Side-chain replacements in a nanobody against a THUMP domain-containing protein

One loop glutamate stood out on this THUMP domain-containing protein: all three CDRs of the starting nanobody touched it. Around it lay more acidic residues and a small nonpolar patch on a helix. All structures and binding outcomes here were predicted by computation, and none was checked by experiment.

Target: MTDIEAAIREAFEHTEYDLGSVAVNRRQVRVPVIEEGADPDALRAVIEEALGADALATVTVTTERIAGEDTVGTVVSFRYRG

Starting nanobody: QLQLVETGGGLVKPGGSLRLSCVVSGFVSRYMRLAWVRQAPGKELEWVSSIRTFKNVKYYEDSVKGRFTISTDNAKNTLYLQMSSLKPEDTAVYYCARVKRRGNRPYYTHWGQGTQVTVSS

Computed backbone of the complex, before any changes:
């Protein structure tokens, strides 16, 4: 588990949200939340608390079917700048 | 480590009011969902009300809507349930609980000890 993934999972532990498989490829990060239509503002804020407000670039939020889950999730994708 | 402690229960006459409190300690997050759940004698647990602390989004079971108000005081890490127009059928042990979701399924991860509310003449 990368330091980035560990920080994200720790920050989400105390929230209402469950995560799918977090992907970190160099600086590209993908955070799947197992909830359709989760509030993008809340998800972004939790990640910013984990990594720092200036650490996120090129943030996109998409609705996707989550691998290993029989459900649709909310996926936050960004480039880590820290 | 997360702990929930309810207070404020008691005996009240029909039509009366009570305010329940739930002090949250251990870790506390602005992104929690908290709920009140009750159990009447001989009955199953019944969800009463929930709040998402981010943006203060509130939800109520139909039978309590208009009579009960859920709220938080973030400075005191306290969840409240203001109950008014109380009826005998509101008699129950009231629990504070932390809620998480996976997909569309809510589930409770932490519970308080409960506080007894008795509505009787």
């Amino acid at each position: 588990m990368t330091d980035i993934e560990a920080a994200i999972r720790e920050a989400f532990e105390h929230t209402e949200y469950d995560l799918g498989s977090v992907a970190v490829n160099r600086r590209q990060v993908r955070v799947p939340v197992i909830e359709e239509g989760a509030d993008p503002d809340a998800l972004r804020a939790v990640i910013e608390e984990a990594l720092g407000a200036d650490a996120l670039a090129t943030v996109t939020v998409t609705t996707e079917r989550i691998a290993g889950e029989d459900t649709v999730g909310t996926v936050v994708s960004f480039r880590y700048r820290g | 480590q997360l702990q929930l402690v309810e207070t404020g229960g008691g005996l009240v006459k029909p039509g009366g009011s009570l305010r329940l409190s739930c002090v949250v300690s251990g870790f506390v997050s602005r992104y929690m969902r908290l709920a009140w759940v009750r159990q009447a004698p001989g009955k199953e647990l019944e969800w009463v009300s929930s709040i998402r602390t981010f943006k203060n989004v509130k939800y109520y079971e139909d039978s309590v809507k208009g009579r009960f108000t859920i709220s938080t005081d973030n400075a005191k890490n306290t969840l409240y349930l203001q109950m008014s127009s109380l009826k005998p059928e509101d008699t129950a042990v009231y629990y504070c609980a932390r809620v998480k979701r996976r997909g569309n399924r809510p589930y409770y991860t932490h519970w308080g000890q409960g506080t007894q509310v008795t509505v009787s003449s």

That glutamate was target E16. Numbering runs sequentially along each chain, not by an antibody scheme. Each mutant was built on and compared with the parent sequence, meaning the best design up to that point.

1. The Y107Q mutant, in CDR3, was predicted to bind about as well as the parent sequence. The tyrosine had hydrogen-bonded to target D18, whereas glutamine made no lasting contact, so that bond seemed to contribute little. Y107 stayed.

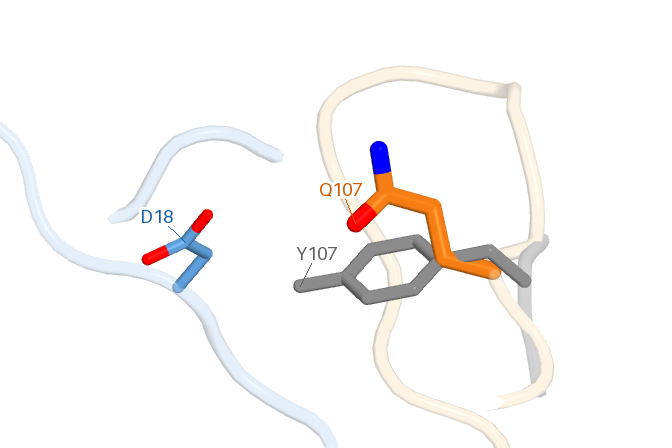
Y107Q beside target D18, with the old side chain in gray, the new one in orange and target residues in blue. Here and below, any dashes link polar atoms that lie close in one sampled model; the discussion ignores those that don't recur across predictions.

2. Between the parent sequence and the CDR2 mutant F54R, the better predicted binder was the parent, by far. The phenylalanine had rested against target D39 and A42. With arginine, the complex could not be modelled reliably, leaving no new contacts to read. The spot probably suited a ring better than a flexible cation, despite the nearby acid.

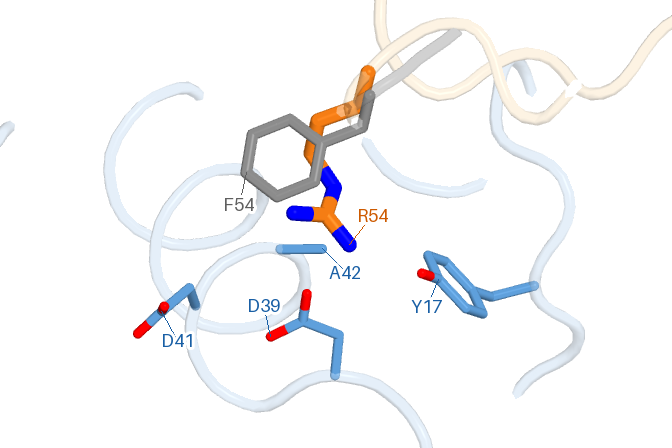
F54R, overlaid on the parent's pose, with target Y17, D39, D41 and A42.

3. Carrying Y31F in CDR1, the nanobody was predicted to be a far stronger binder. The ring kept its contacts with target T15, A42 and V46 and added A45 and E49, while the backbone hydrogen bond to E16 survived. Removing the hydroxyl probably let it settle against the largely nonpolar helix face without burying a polar group. Y31F was carried forward.

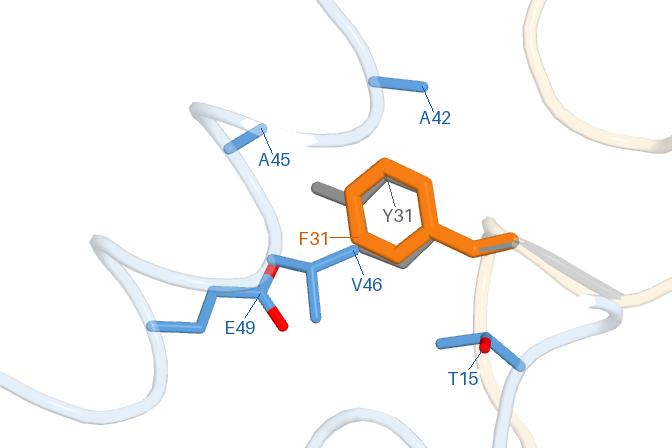
Y31F with target T15, A42, A45, V46 and E49.

4. With R30K in CDR1, the nanobody was expected to bind worse than the parent sequence. Arginine had formed a salt bridge with target E49, but lysine held no steady contact, although binder K55 now touched target D41. Charge alone was apparently insufficient without arginine's reach and broad guanidinium group. R30 stayed.

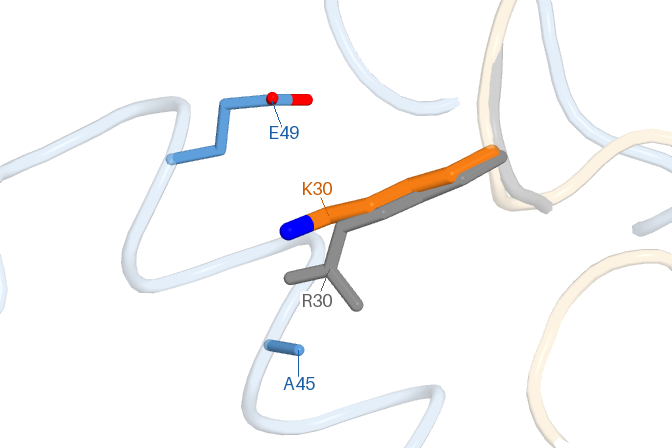
R30K with target A45 and E49.

5. So here was the deal with R33S in CDR1: it was predicted to bind better. Serine still touched target E16 but gave up arginine's salt bridge to it. Elsewhere, binder K55 gained contact with target D41, and binder K100 lost a hydrogen bond to the target F12 backbone. With binder R52 already pairing with E16, a second arginine may have crowded the site. R33S was carried forward.

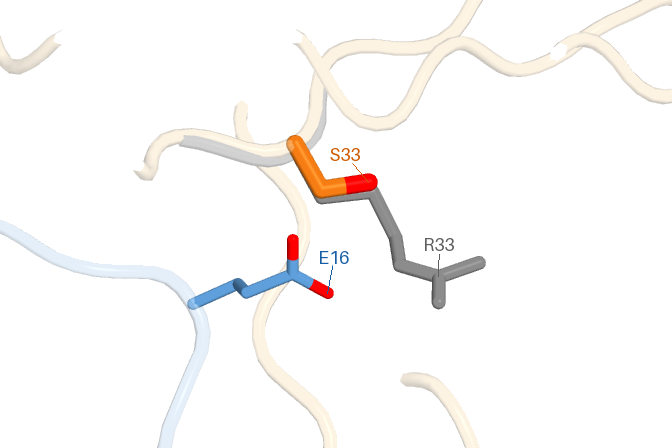
R33S with target E16.

6. T53L+G103Y, in CDR2 and CDR3, gave a gain in predicted affinity. Position 53 made no steady target contact before or after. Y103 kept glycine's backbone hydrogen bond to target I34, laid its ring against I34 and T71, and hydrogen-bonded to E69. Binder S33 gained a hydrogen bond to target E16, R101 took over from R52 in pairing with target E35, and F31 lost its contacts with target E16 and A42. The added ring was the likelier cause, but neither replacement was tested alone. Both were carried forward.

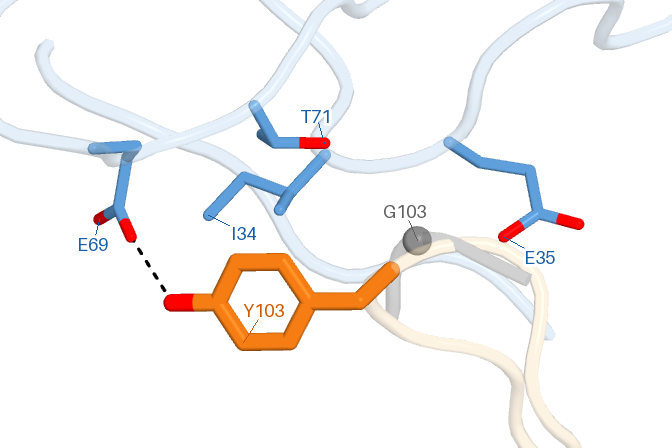
G103Y with target I34, E35, E69 and T71.

7. The R101T mutant, in CDR3, was modelled as binding about equally well. Threonine preserved the backbone hydrogen bond to target E16 and the packing against E35. The salt bridge to E35 was lost, but binder R52 formed one instead, which may have compensated. R101 stayed.

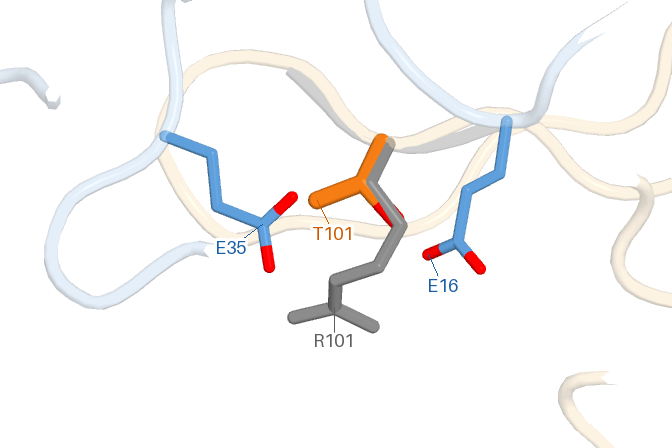
R101T with target E16 and E35.

8. Of the parent sequence and the F54Y mutant, neither was the better predicted binder. Both rings lay against target D41, A42 and A45, suggesting that the aromatic surface did the work and the hydroxyl was merely tolerated. F54 stayed.

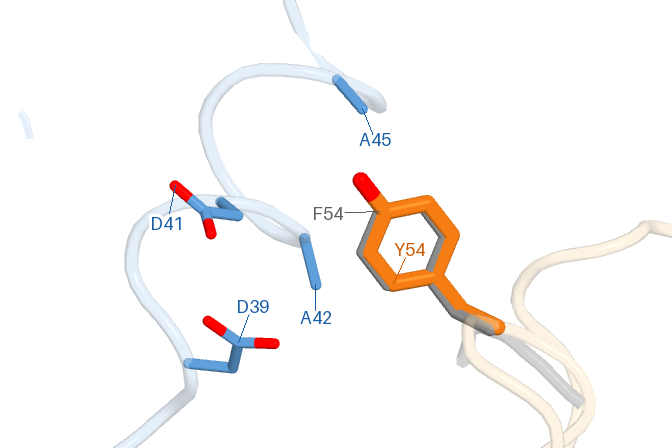
F54Y with target D39, D41, A42 and A45.

9. Carrying S29Y in CDR1, the nanobody was predicted to be a weaker binder. Serine had touched only target H14, while tyrosine also reached T15 and E49 and hydrogen-bonded to the latter. These added contacts did not explain the decline, and S29 stayed.

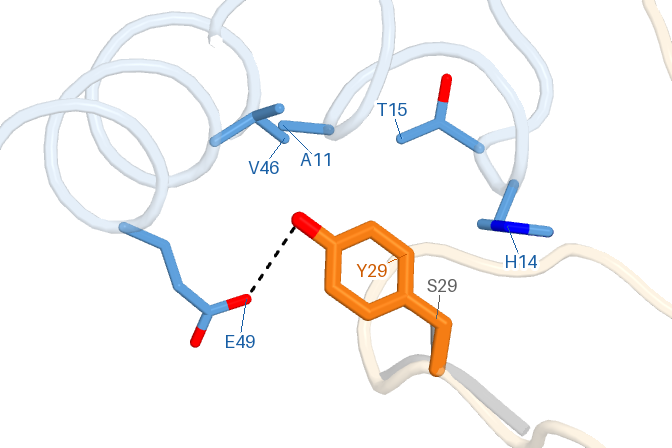
S29Y with target A11, H14, T15, V46 and E49.

10. With F27R in CDR1, the nanobody was expected to bind like the parent sequence. Arginine leaned on target H14 as phenylalanine had, adding a hydrogen bond to it and a salt bridge to E10. Those polar gains may only have repaid the cost of desolvating and ordering a flexible side chain. F27 stayed.

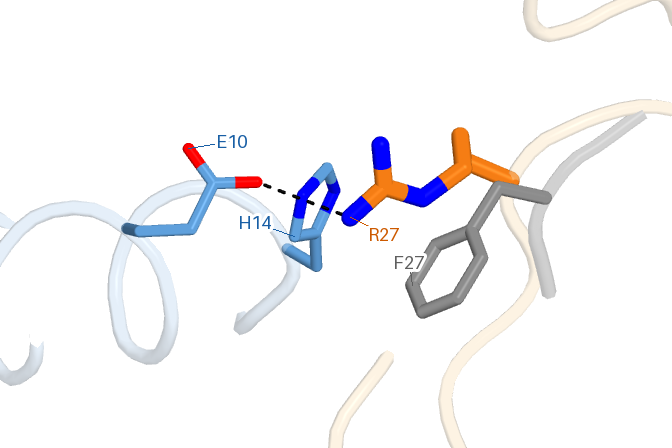
F27R with target E10 and H14.

11. As for F54V+N104R, in CDR2 and CDR3, it was predicted to bind far worse. Valine only grazed target A42, and neighboring binder K55 lost its salt bridge to target D41. At 104, asparagine's hydrogen bonds to target E35 and E36 gave way to an arginine salt bridge with E36. Either replacement could have been responsible, and neither was kept.

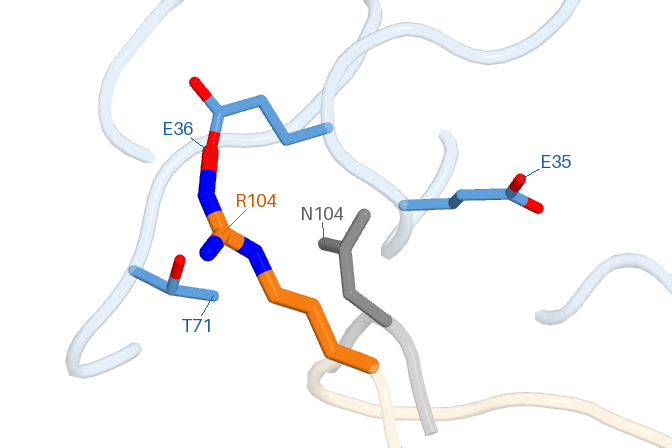
N104R with target E35, E36 and T71.

12. F54D+Y103F gave a large loss in predicted affinity. Aspartate scarcely reached target A42, and salt bridges from binder R52 to target E16 and from binder K55 to target D41 disappeared. F103 still lay against target I34 and T71 but could not hydrogen-bond to E69. Trading a ring for an acid beside target aspartates looked the more damaging change, though the two were not separated. Both were dropped.

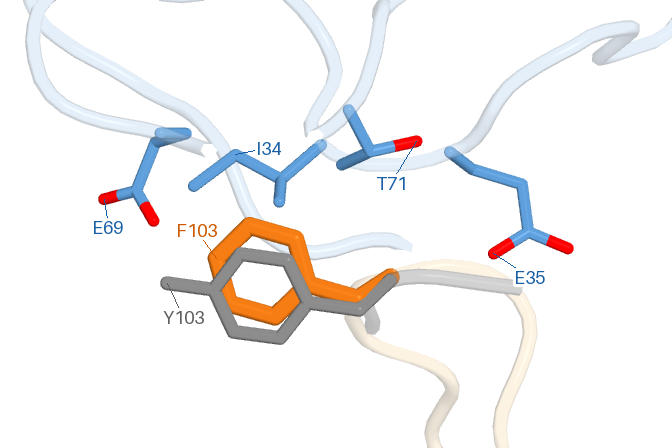
Y103F with target I34, E35, E69 and T71.

13. The R102N mutant, in CDR3, was modelled as binding far worse. Arginine had rested on target I34 and formed salt bridges with both D18 and E69, whereas asparagine managed only a hydrogen bond to D18. Binder R101, Y103 and N104 also lost polar contacts, suggesting that the long cation anchored this stretch of loop. R102 stayed.

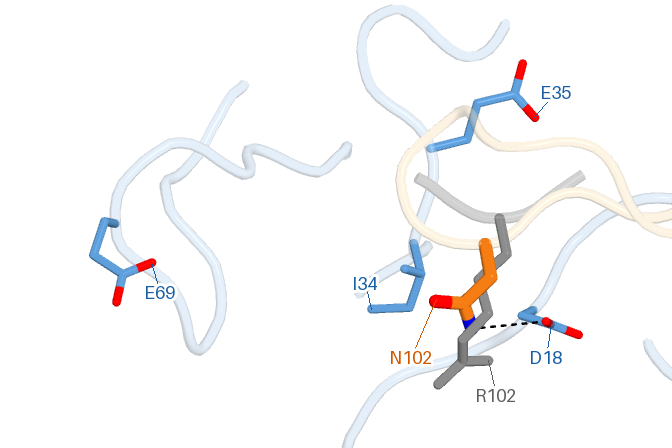
R102N with target D18, I34, E35 and E69.

14. Between the parent sequence and N104R alone, the parent was much the better predicted binder. N104 had nestled against target E35 and E36, bonding to E35 through its own backbone and to the E36 backbone through its side chain. Arginine offered only a salt bridge to E36, so close fit seemed to matter more than charge. This replacement sufficed for a large loss, leaving the effect of F54V in mutant 11 unresolved.

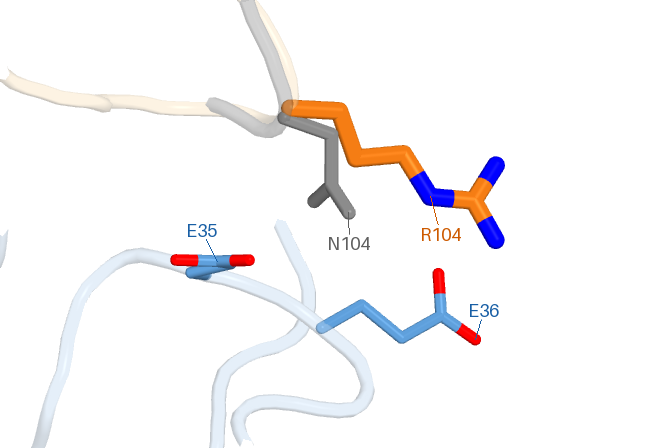
N104R with target E35 and E36.

15. Carrying K100H in CDR3, the nanobody was predicted to be a weaker binder. Lysine had hydrogen-bonded to the backbone of target T15 and Y17 and formed a salt bridge with D18. Histidine bonded to the T15 and E16 backbone and made only a hydrogen bond to D18. A mostly neutral ring was probably a poorer match for this acidic loop. K100 stayed.

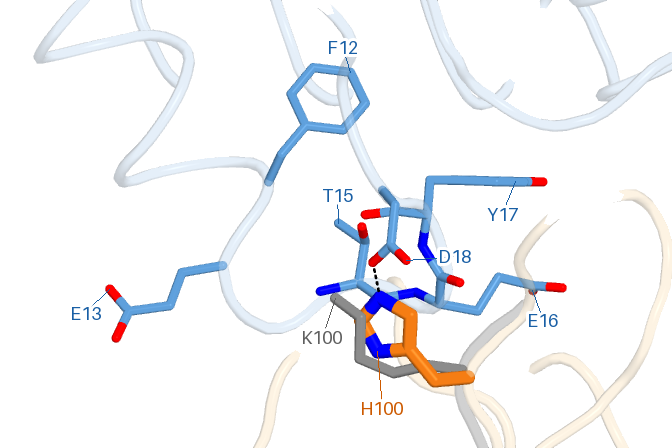
K100H with target F12, E13, T15, E16, Y17 and D18.

16. With S33E+Y103F, the nanobody was expected to bind far worse than the parent sequence. Glutamate put a negative charge beside target E16, where serine had made a hydrogen bond. F103 added contact with target I66 but lost the bond to E69, and binder R102 lost its salt bridge to that same residue. Repulsion was a plausible cause, but the missing hydroxyl could also have contributed. Neither replacement was kept.

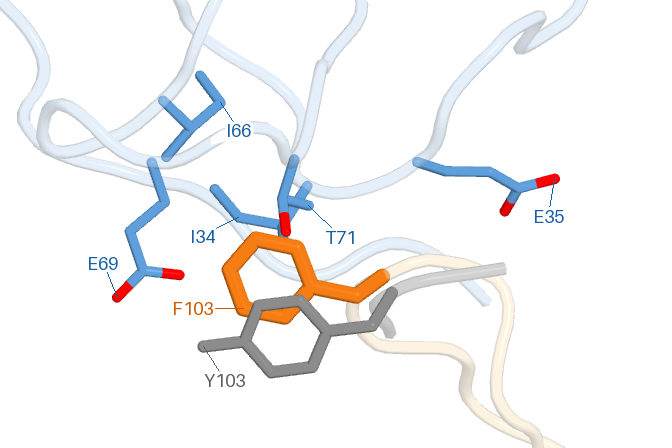
Y103F with target I34, E35, I66, E69 and T71.

17. Here was the story with F31M: it was predicted to bind worse. Methionine still touched target T15, A45 and V46 but not E49, and binder R30 lost its salt bridge to E49 too. A flexible chain probably covered the helix less well than a flat ring. F31 stayed.

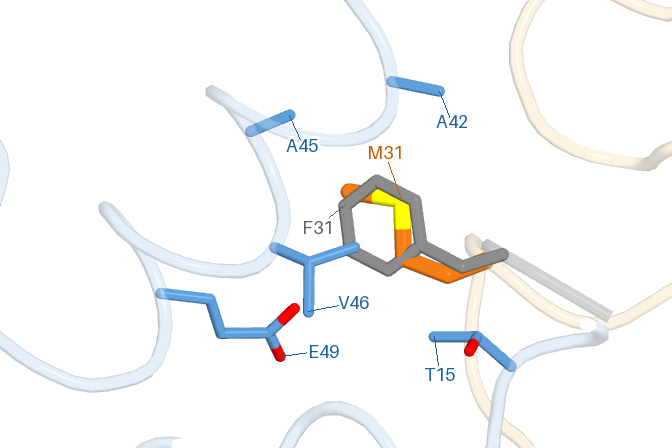
F31M with target T15, A42, A45, V46 and E49.

The best design overall was mutant 6, carrying Y31F+R33S+T53L+G103Y. It had a confidently modelled interface and was predicted to bind far better than the start.

Final nanobody: QLQLVETGGGLVKPGGSLRLSCVVSGFVSRFMSLAWVRQAPGKELEWVSSIRLFKNVKYYEDSVKGRFTISTDNAKNTLYLQMSSLKPEDTAVYYCARVKRRYNRPYYTHWGQGTQVTVSS

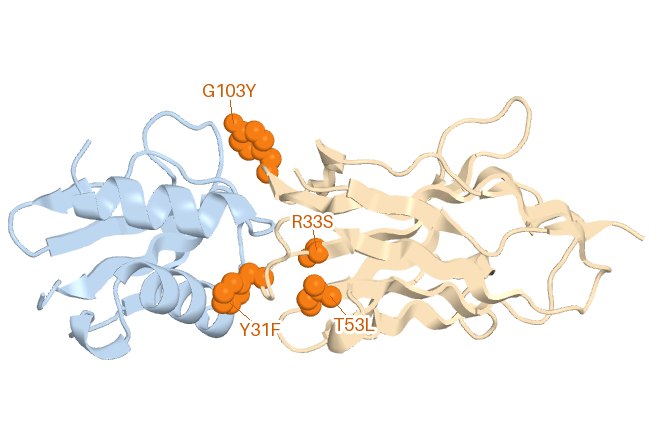
The whole final complex, with the target in pale blue, the binder in pale orange and side chains that differ from the start as orange spheres.

The predictions favored a binder that set aromatic rings against the target helix from D41 to E49: phenylalanine at 31, and phenylalanine or tyrosine at 54. They also favored well-placed cations, with R30 at target E49, K100 at the loop around target E16, and especially R102 between target D18 and E69. Compact polar residues suited two other spots, serine at 33 beside target E16 and asparagine at 104 against target E35 and E36. Tyrosine at 103 appeared useful over target I34 and T71, although it arrived together with L53. Binder positions 27, 101 and 107 each tolerated the one replacement tried.

The predictions disfavored arginine at 33, 54 and 104, tyrosine at 29, tyrosine or methionine at 31, and probably acids at 33 and 54. Even on so acidic a surface, positive charge seemed to help only where the side chain also fitted.